Biochemist: The target is a Rieske domain-containing protein from Actinomycetota.

Target sequence: MGGPGPGWIRLCDADILPGTTVEATLADEDLVVWRTAGGVPCVMDARCPHQWTHLAFEGVVDGEELLCLTHFWRFTTDGAGWKENADGRRDRKGDIGVRGCLEMDGTIWTRQPESQPDPSPDRSSDRSAGG

Starting nanobody, numbered sequentially: EVQLVESGGGLVQAGGSLRLFCAASGFTFSKYNMAWLRQAPGKRREWVAYINTRGYANYADSVRDRFTISRDNAKNTVSLQMNSLKPEDTAIYFCAAQRAYISAGSDSPEDRAHWGQGTQVTVSS

A model of the two together, with the target as the first chain:
């Protein structure tokens, strides 16, 4: 089984069930692995920033977003947090960390945590897993 | 060895109901998220419903309020109650299992998604 190269670690088969969430652990960090209804894979911190809800258990995929069932915050695949009000308007909320995520040859890969700080430039949420 | 065996499919008139069952063996059922997917002739396989290890369920919009997924950890079964059936529900329905927890770097067979062979549901006008 090949791989995308150094700095990537296997998480799971790309056959992650559409519309489901999977709990994952990487170097003692709790993560949630999920796939949008449109097929986009995502690896996020498992804990909702509002009430520390574990999104692998109390989150559901709703279209292209992960919905936290405790207070109905929504997270896009880049980690941006929103809440939809009764009239359909959205309020910006706290963000959730997102890890590097790559699908290759039937496998979902994520970035290994860096063991030493990289003195390189500032990183966006979609590159927060290092690289 | 892991097995998922679907049953309960058949021919039904529009507006009718069916209950599908999936019997699971060869793994610790309570540690797996369970799902139903379907594939209509000439179409890609699509998810229908899932239920996680804590009993939270989610549904595709096309079946929401008509289908109900449930699981029985004592009997190692998952079921799909399908009400108000429409001709567009005609498909082969597959049971699927995905381990709810994985450790990065693991590549054991238990971490792979598992699929049944499917059961045919045909809804006539």
């Amino acid at each position: 089984m090949g791989g995308p190269g150094p700095g990537w670690i296997r998480l799971c088969d790309a056959d992650i069930l559409p519309g489901t969430t999977v709990e994952a652990t990487l170097a003692d960090e709790d993560l949630v692995v999920w796939r949008t209804a449109g097929g986009v894979p995502c690896v996020m911190d498992a804990r909702c920033p509002h009430q520390w809800t574990h999104l692998a258990f109390e989150g559901v995929v709703d279209g292209e977003e992960l919905l936290c069932l405790t207070h109905f915050w929504r997270f896009t695949t880049d980690g941006a947090g929103w809440k939809e009000n009764a009239d359909g308007r959205r309020d910006r909320k706290g963000d959730i960390g997102v890890r590097g995520c790559l699908e290759m040859d039937g496998t979902i890969w994520t970035r290994q945590p860096e063991s030493q700080p990289d003195p390189s430039p500032d990183r966006s949420s979609d590159r927060s897993a290092g690289g | 060895e892991v097995q998922l065996v679907e049953s309960g499919g058949g021919l039904v008139q529009a507006g009718g109901s069916l209950r599908l069952f999936c019997a699971a063996s060869g793994f610790t059922f309570s540690k797996y998220n369970m799902a139903w997917l379907r594939q209509a002739p000439g179409k890609r396989r699509e998810w229908v419903a899932y239920i996680n290890t804590r009993g939270y369920a989610n549904y595709a919009d096309s079946v929401r309020d008509r289908f109900t997924i449930s699981r029985d950890n004592a009997k190692n079964t998952v079921s799909l109650q399908m009400n108000s059936l429409k001709p567009e529900d005609t498909a082969i329905y597959f049971c699927a299992a995905q381990r709810a927890y994985i450790s990065a770097g693991s590549d054991s067979p238990e971490d792979r998604a598992h699929w049944g062979q499917g059961t045919q549901v045909t809804v006539s006008s």

Structural biologist: All structures and binding outcomes here are computed, not measured.

Biochemist: What do the nanobody mutations Y101→R and D107→Y do in the first trial?

Structural biologist: Computed binding hardly moves, so the starting design remains the incumbent. In CDR3, R101 gains a salt bridge to target E23 but loses tyrosine's packing and hydrogen bond with target T25. Y107 rests against target R10, replacing a salt bridge. The trades may cancel.

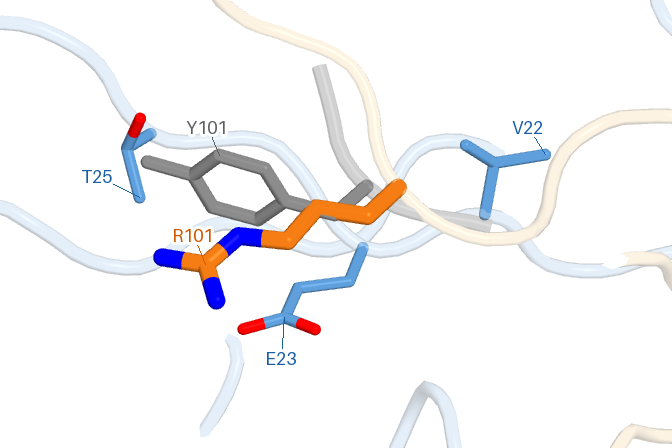
Y101→R near target V22, E23 and T25, with the old side chain gray, the new orange and target residues blue. Each close-up shows one of several predicted models, with close polar atoms joined by dashes; the text follows the consensus of the predictions, so the two can differ.

Biochemist: And N33→A with A104→V?

Structural biologist: That pair scores below the incumbent. N33 in CDR1 normally hydrogen-bonds to the backbone of target T21, while A104 pairs backbones with target T25 and touches L26. The variant has no reliable pose, so a lost bond and crowding are only possible explanations.

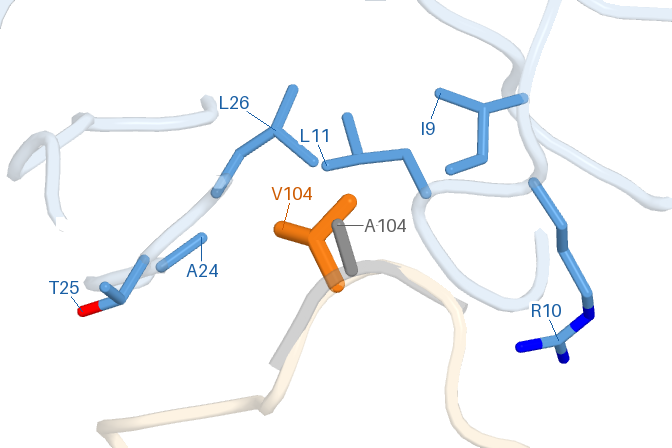
A104→V beside target L11, T25 and L26.

Biochemist: What about A97→G with A104→L?

Structural biologist: Computed binding goes down, and the pose is uncertain. Binder A97 has no stable target contact to lose, but glycine could loosen CDR3, or leucine could be too large beside target L26.

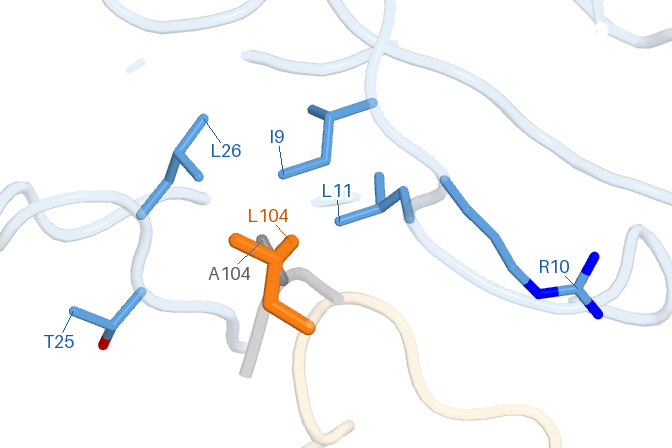
A104→L near target R10, L11, T25 and L26.

Biochemist: How do Q98→G and I102→W fare?

Structural biologist: They are predicted to weaken binding greatly. In the incumbent, Q98 touches target V22, and I102 nestles among target L11, C12, V22 and A24 while pairing backbones with E23 and T25. Tryptophan may not fit there, though no dependable pose confirms this.

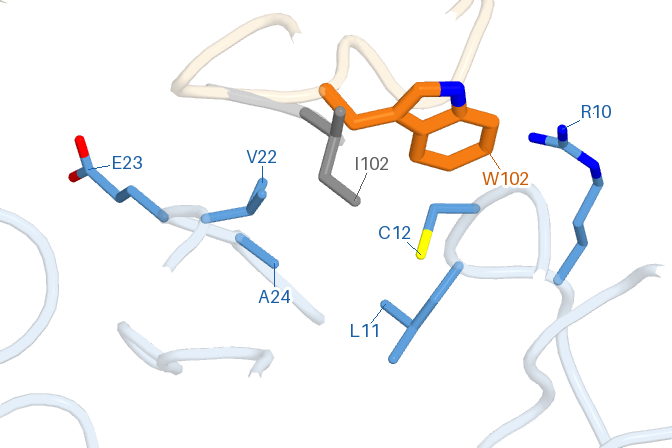
I102→W overlaid on the earlier pose, among target L11, C12, V22 and A24.

Biochemist: And I102→Y with A104→D?

Structural biologist: This scores far below the incumbent and cannot be placed reliably. A bulky ring replaces the nestled isoleucine, and a charge replaces the methyl beside target L26. Either could disrupt this largely nonpolar patch.

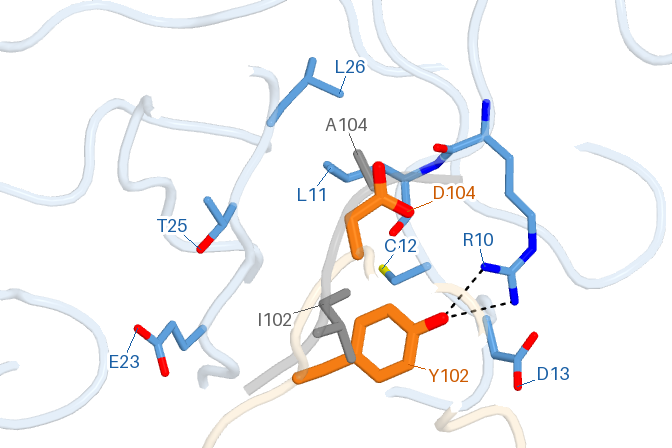
I102→Y and A104→D near target L11, C12, T25 and L26.

Biochemist: What happens with Y50→M, Y56→I and S106→V?

Structural biologist: Computed binding goes up sharply, making this the incumbent. In CDR2, M50 keeps tyrosine's contacts with target G19 and T20, while I56 keeps target E58 and L69 but releases F57. Position 106 loses its backbone hydrogen bond to target R10, and binder R112 no longer sits near that like charge. Slimmer side chains or reduced repulsion may help, but no mutation is isolated.

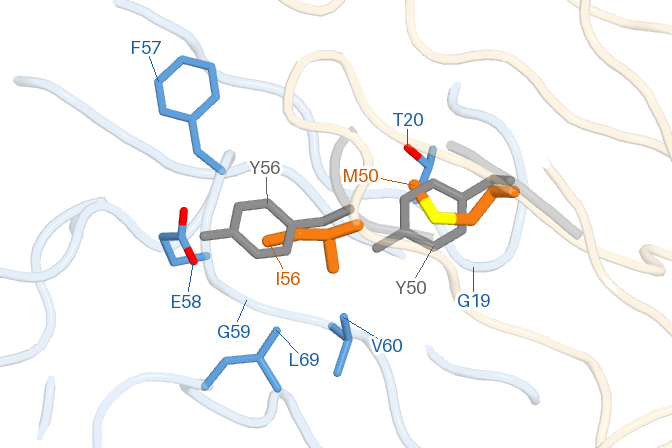
Y56→I and Y50→M with target G19, T20, F57, E58 and L69.

Biochemist: Then S103→V and D107→A?

Structural biologist: They are predicted to strengthen binding, and both carry forward. Position 103 still grazes target T25, and 107 gives up a faint contact with target R10. Elsewhere, binder L37, A96 and Q98 gain contacts with target P18, L17 and D15, respectively, suggesting that the nanobody settles differently.

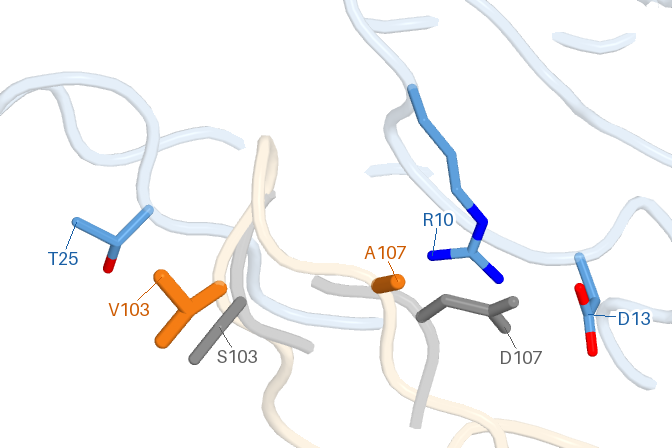
D107→A and S103→V near target R10, D13 and T25.

Biochemist: What do I56→F and A100→S do?

Structural biologist: The variant scores below the incumbent. F56 still lies against target E58 and L69, and S100 keeps the backbone bond to target E23. Binder L37 loses target P18, but the local contacts don't explain the decline.

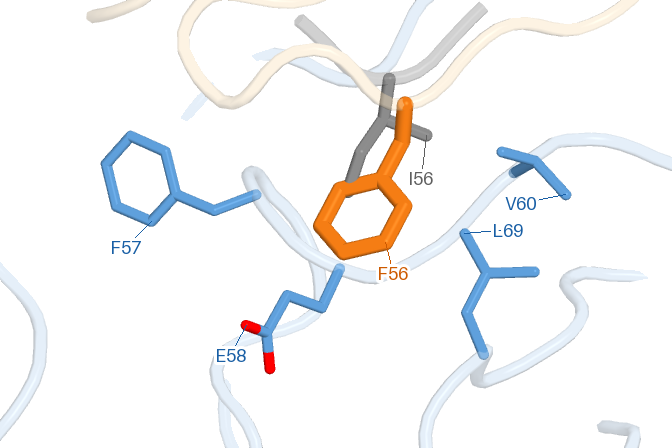
I56→F beside target F57, E58, V60 and L69.

Biochemist: How about A97→V, R99→M and V103→Q?

Structural biologist: Computed binding goes down steeply, with no trustworthy pose. The replaced residues only brush target L17, V22 and T25, respectively, so lost contacts explain little. Perhaps they support CDR3's shape.

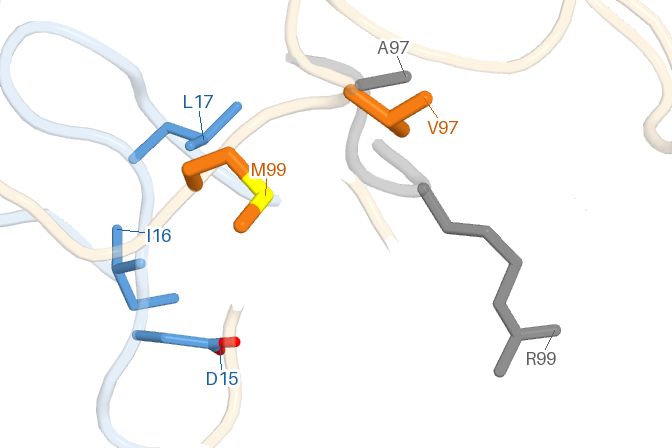
A97→V and R99→M overlaid on the earlier pose, near target D15, I16 and L17.

Biochemist: And A100→G, Y101→I and R112→Y?

Structural biologist: Together they score far below the incumbent, leaving the pose unresolved. Isoleucine cannot reproduce Y101's hydrogen bond to target T25, nor tyrosine R112's salt bridge to target D13. Glycine may also loosen the backbone pairing with target E23.

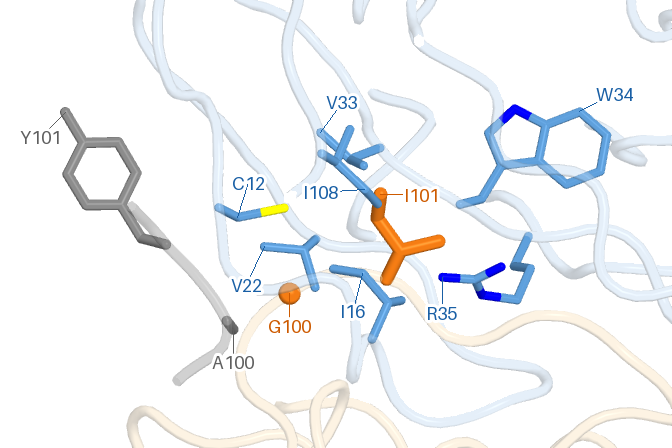
Y101→I and A100→G overlaid on the earlier pose, with target C12, I16 and V22.

Biochemist: What if R112→Y comes with N52→D and Y101→A?

Structural biologist: That is predicted to weaken binding severely. No pose is convincing, but the same side-chain bonds to target T25 and D13 are presumably lost. Aspartate also lacks the amide with which N52 can donate a hydrogen bond to target F57's backbone.

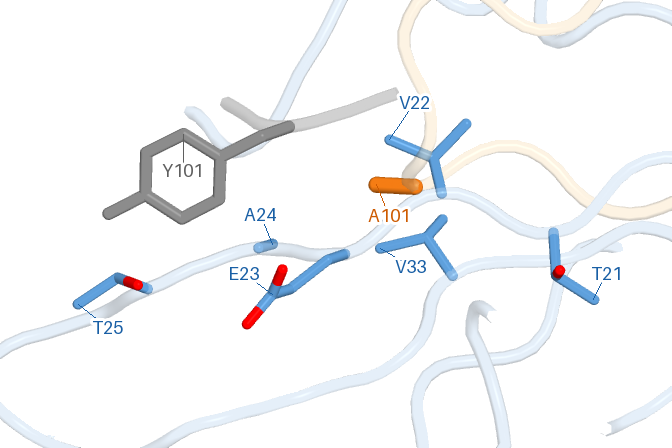
Y101→A overlaid on the earlier pose, near target E23 and T25.

Biochemist: What about R54→I and Q98→F?

Structural biologist: Computed binding goes far down. The incumbent's R54 lies against target F57 and forms a salt bridge with E58, while its Q98 hydrogen-bonds to target D15 and L17. Nonpolar replacements cannot supply those bonds, a plausible cause, although the variant's placement is uncertain.

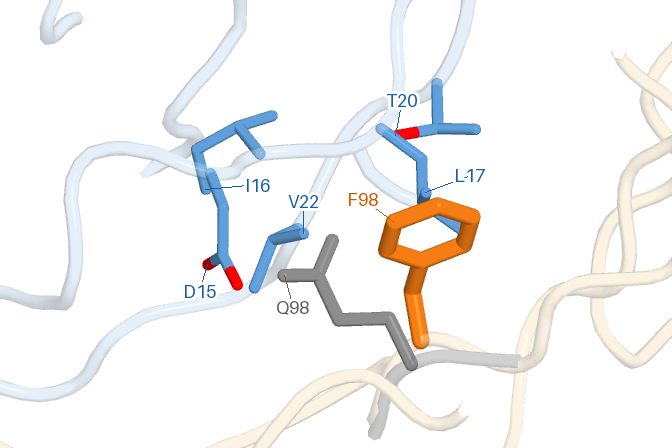
Q98→F overlaid on the earlier pose, beside target D15, I16 and L17.

Biochemist: How does the trial of N58→G and V103→S go?

Structural biologist: It scores above the incumbent and replaces it. G58 gives up a hydrogen bond to target V61's backbone and only skims V60, while the restored S103 stays peripheral. Framework W47 gains target A37, binder R64 forms a salt bridge with target D62, and binder Q98 trades one bond to target D15 for one to T20. Glycine may allow a shift that outweighs the losses.

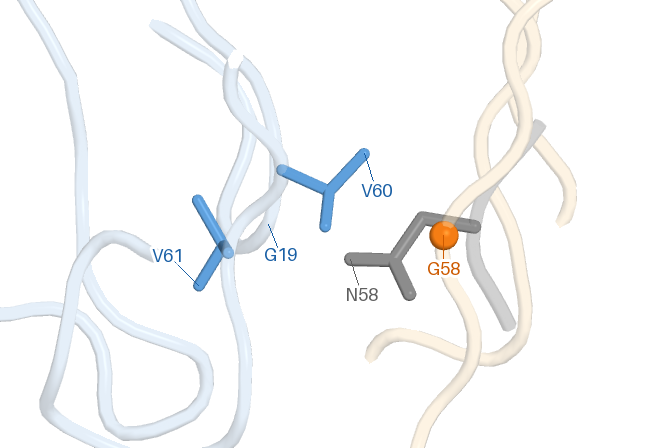
N58→G near target G19, V60 and V61.

Biochemist: And M50→E with G58→T?

Structural biologist: These are predicted to weaken binding markedly, and no clear pose emerges. Glutamate may bury a charge where methionine meets target T20, and threonine may crowd target V60.

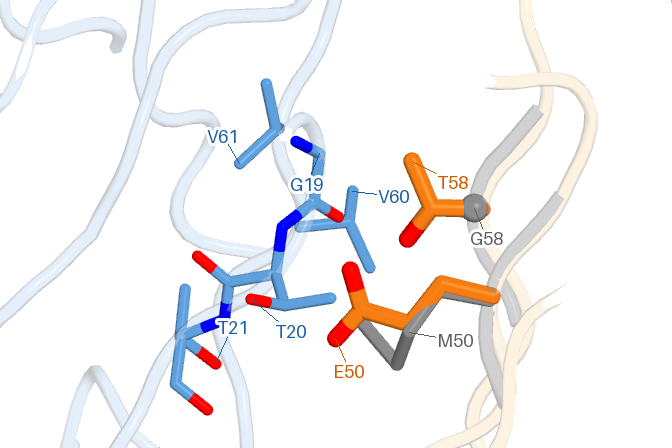
M50→E and G58→T overlaid on the earlier pose, near target T20 and V60.

Biochemist: What do T53→S and I56→R bring?

Structural biologist: They score level with the incumbent, which stays. Position 53 loses a glancing contact with target F57. R56 replaces packing against target E58 with a salt bridge and reaches L69, but binder R54 loses its own bridge to E58. The charge pair seems merely relocated.

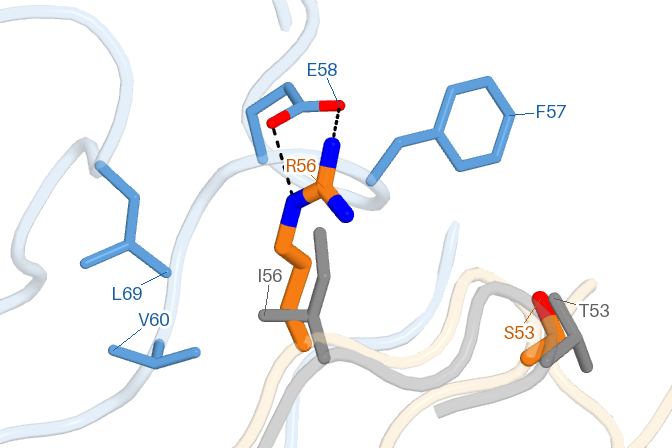
I56→R and T53→S beside target F57, E58 and L69.

Biochemist: How about M50→Y, V106→S and E110→Y?

Structural biologist: Computed binding goes down a long way. Y50 keeps target T20 and adds G19 and a hydrogen bond to G59's backbone. Position 106 still grazes target R10, and 110 has no lasting contact. Binder L37 loses target P18, hinting at altered seating. Reverting 50 and 106 may undo their earlier contribution, but E110→Y clouds that reading.

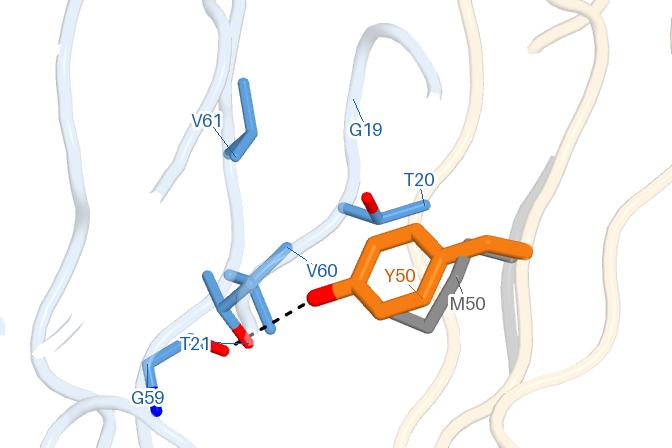
M50→Y near target G19, T20 and G59.

Biochemist: And A97→L with A104→I?

Structural biologist: The pair scores far below the incumbent, without a credible pose. Binder A97 lies at the edge of target L17, and A104 fits against target L11 and L26. Larger side chains may pry CDR3 away.

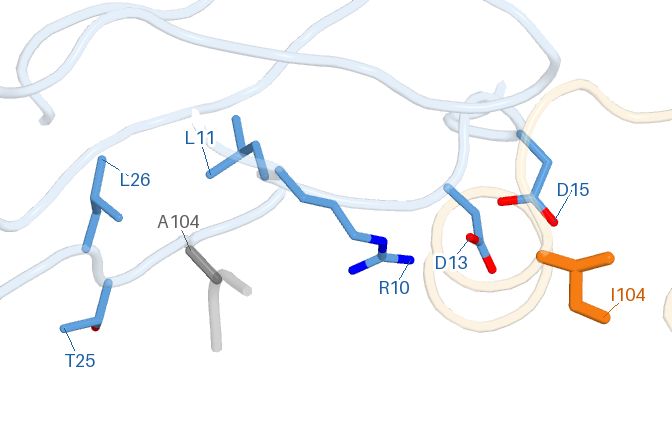
A104→I overlaid on the earlier pose, beside target L11, T25 and L26.

Biochemist: Which design is best overall?

Structural biologist: The one carrying Y50→M, Y56→I, N58→G, S106→V and D107→A. It scores far above the start, with a confidently predicted interface.

Final sequence: EVQLVESGGGLVQAGGSLRLFCAASGFTFSKYNMAWLRQAPGKRREWVAMINTRGIAGYADSVRDRFTISRDNAKNTVSLQMNSLKPEDTAIYFCAAQRAYISAGVASPEDRAHWGQGTQVTVSS

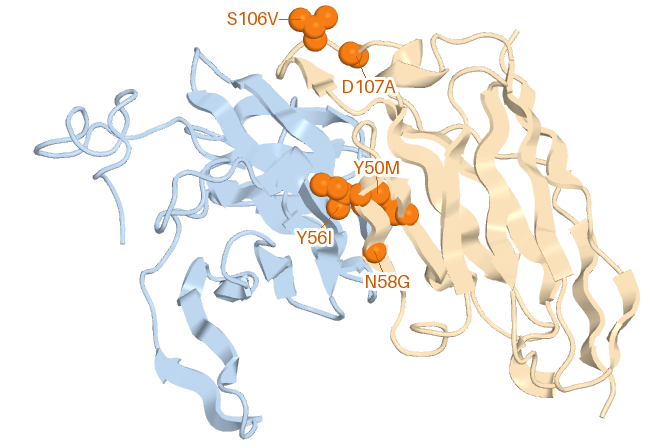
The final complex, with the target pale blue, the binder pale orange and side chains differing from the start as orange spheres.

Biochemist: So what does this target want from a binder?

Structural biologist: The predictions favor a CDR3 whose backbone pairs with target E23, T25 and R10, with aliphatic I102 and small A104 against the nonpolar patch. Around these, they favor keeping polar partners: binder Q98 for the target's D15–L17 loop, Y101 for target T25, R112 for target D13, R54 for target E58, and N33 and N52 for the target backbone. In CDR2, they lean toward nonaromatic, hydrophobic residues at 50 and 56 and glycine at 58, with framework L37 and W47 covering target P18.

They argue against enlarging binder positions 97, 102 or 104, putting acids at 50 or 104, or stripping those polar partners. Because every trial combines mutations, each single-position preference remains an inference.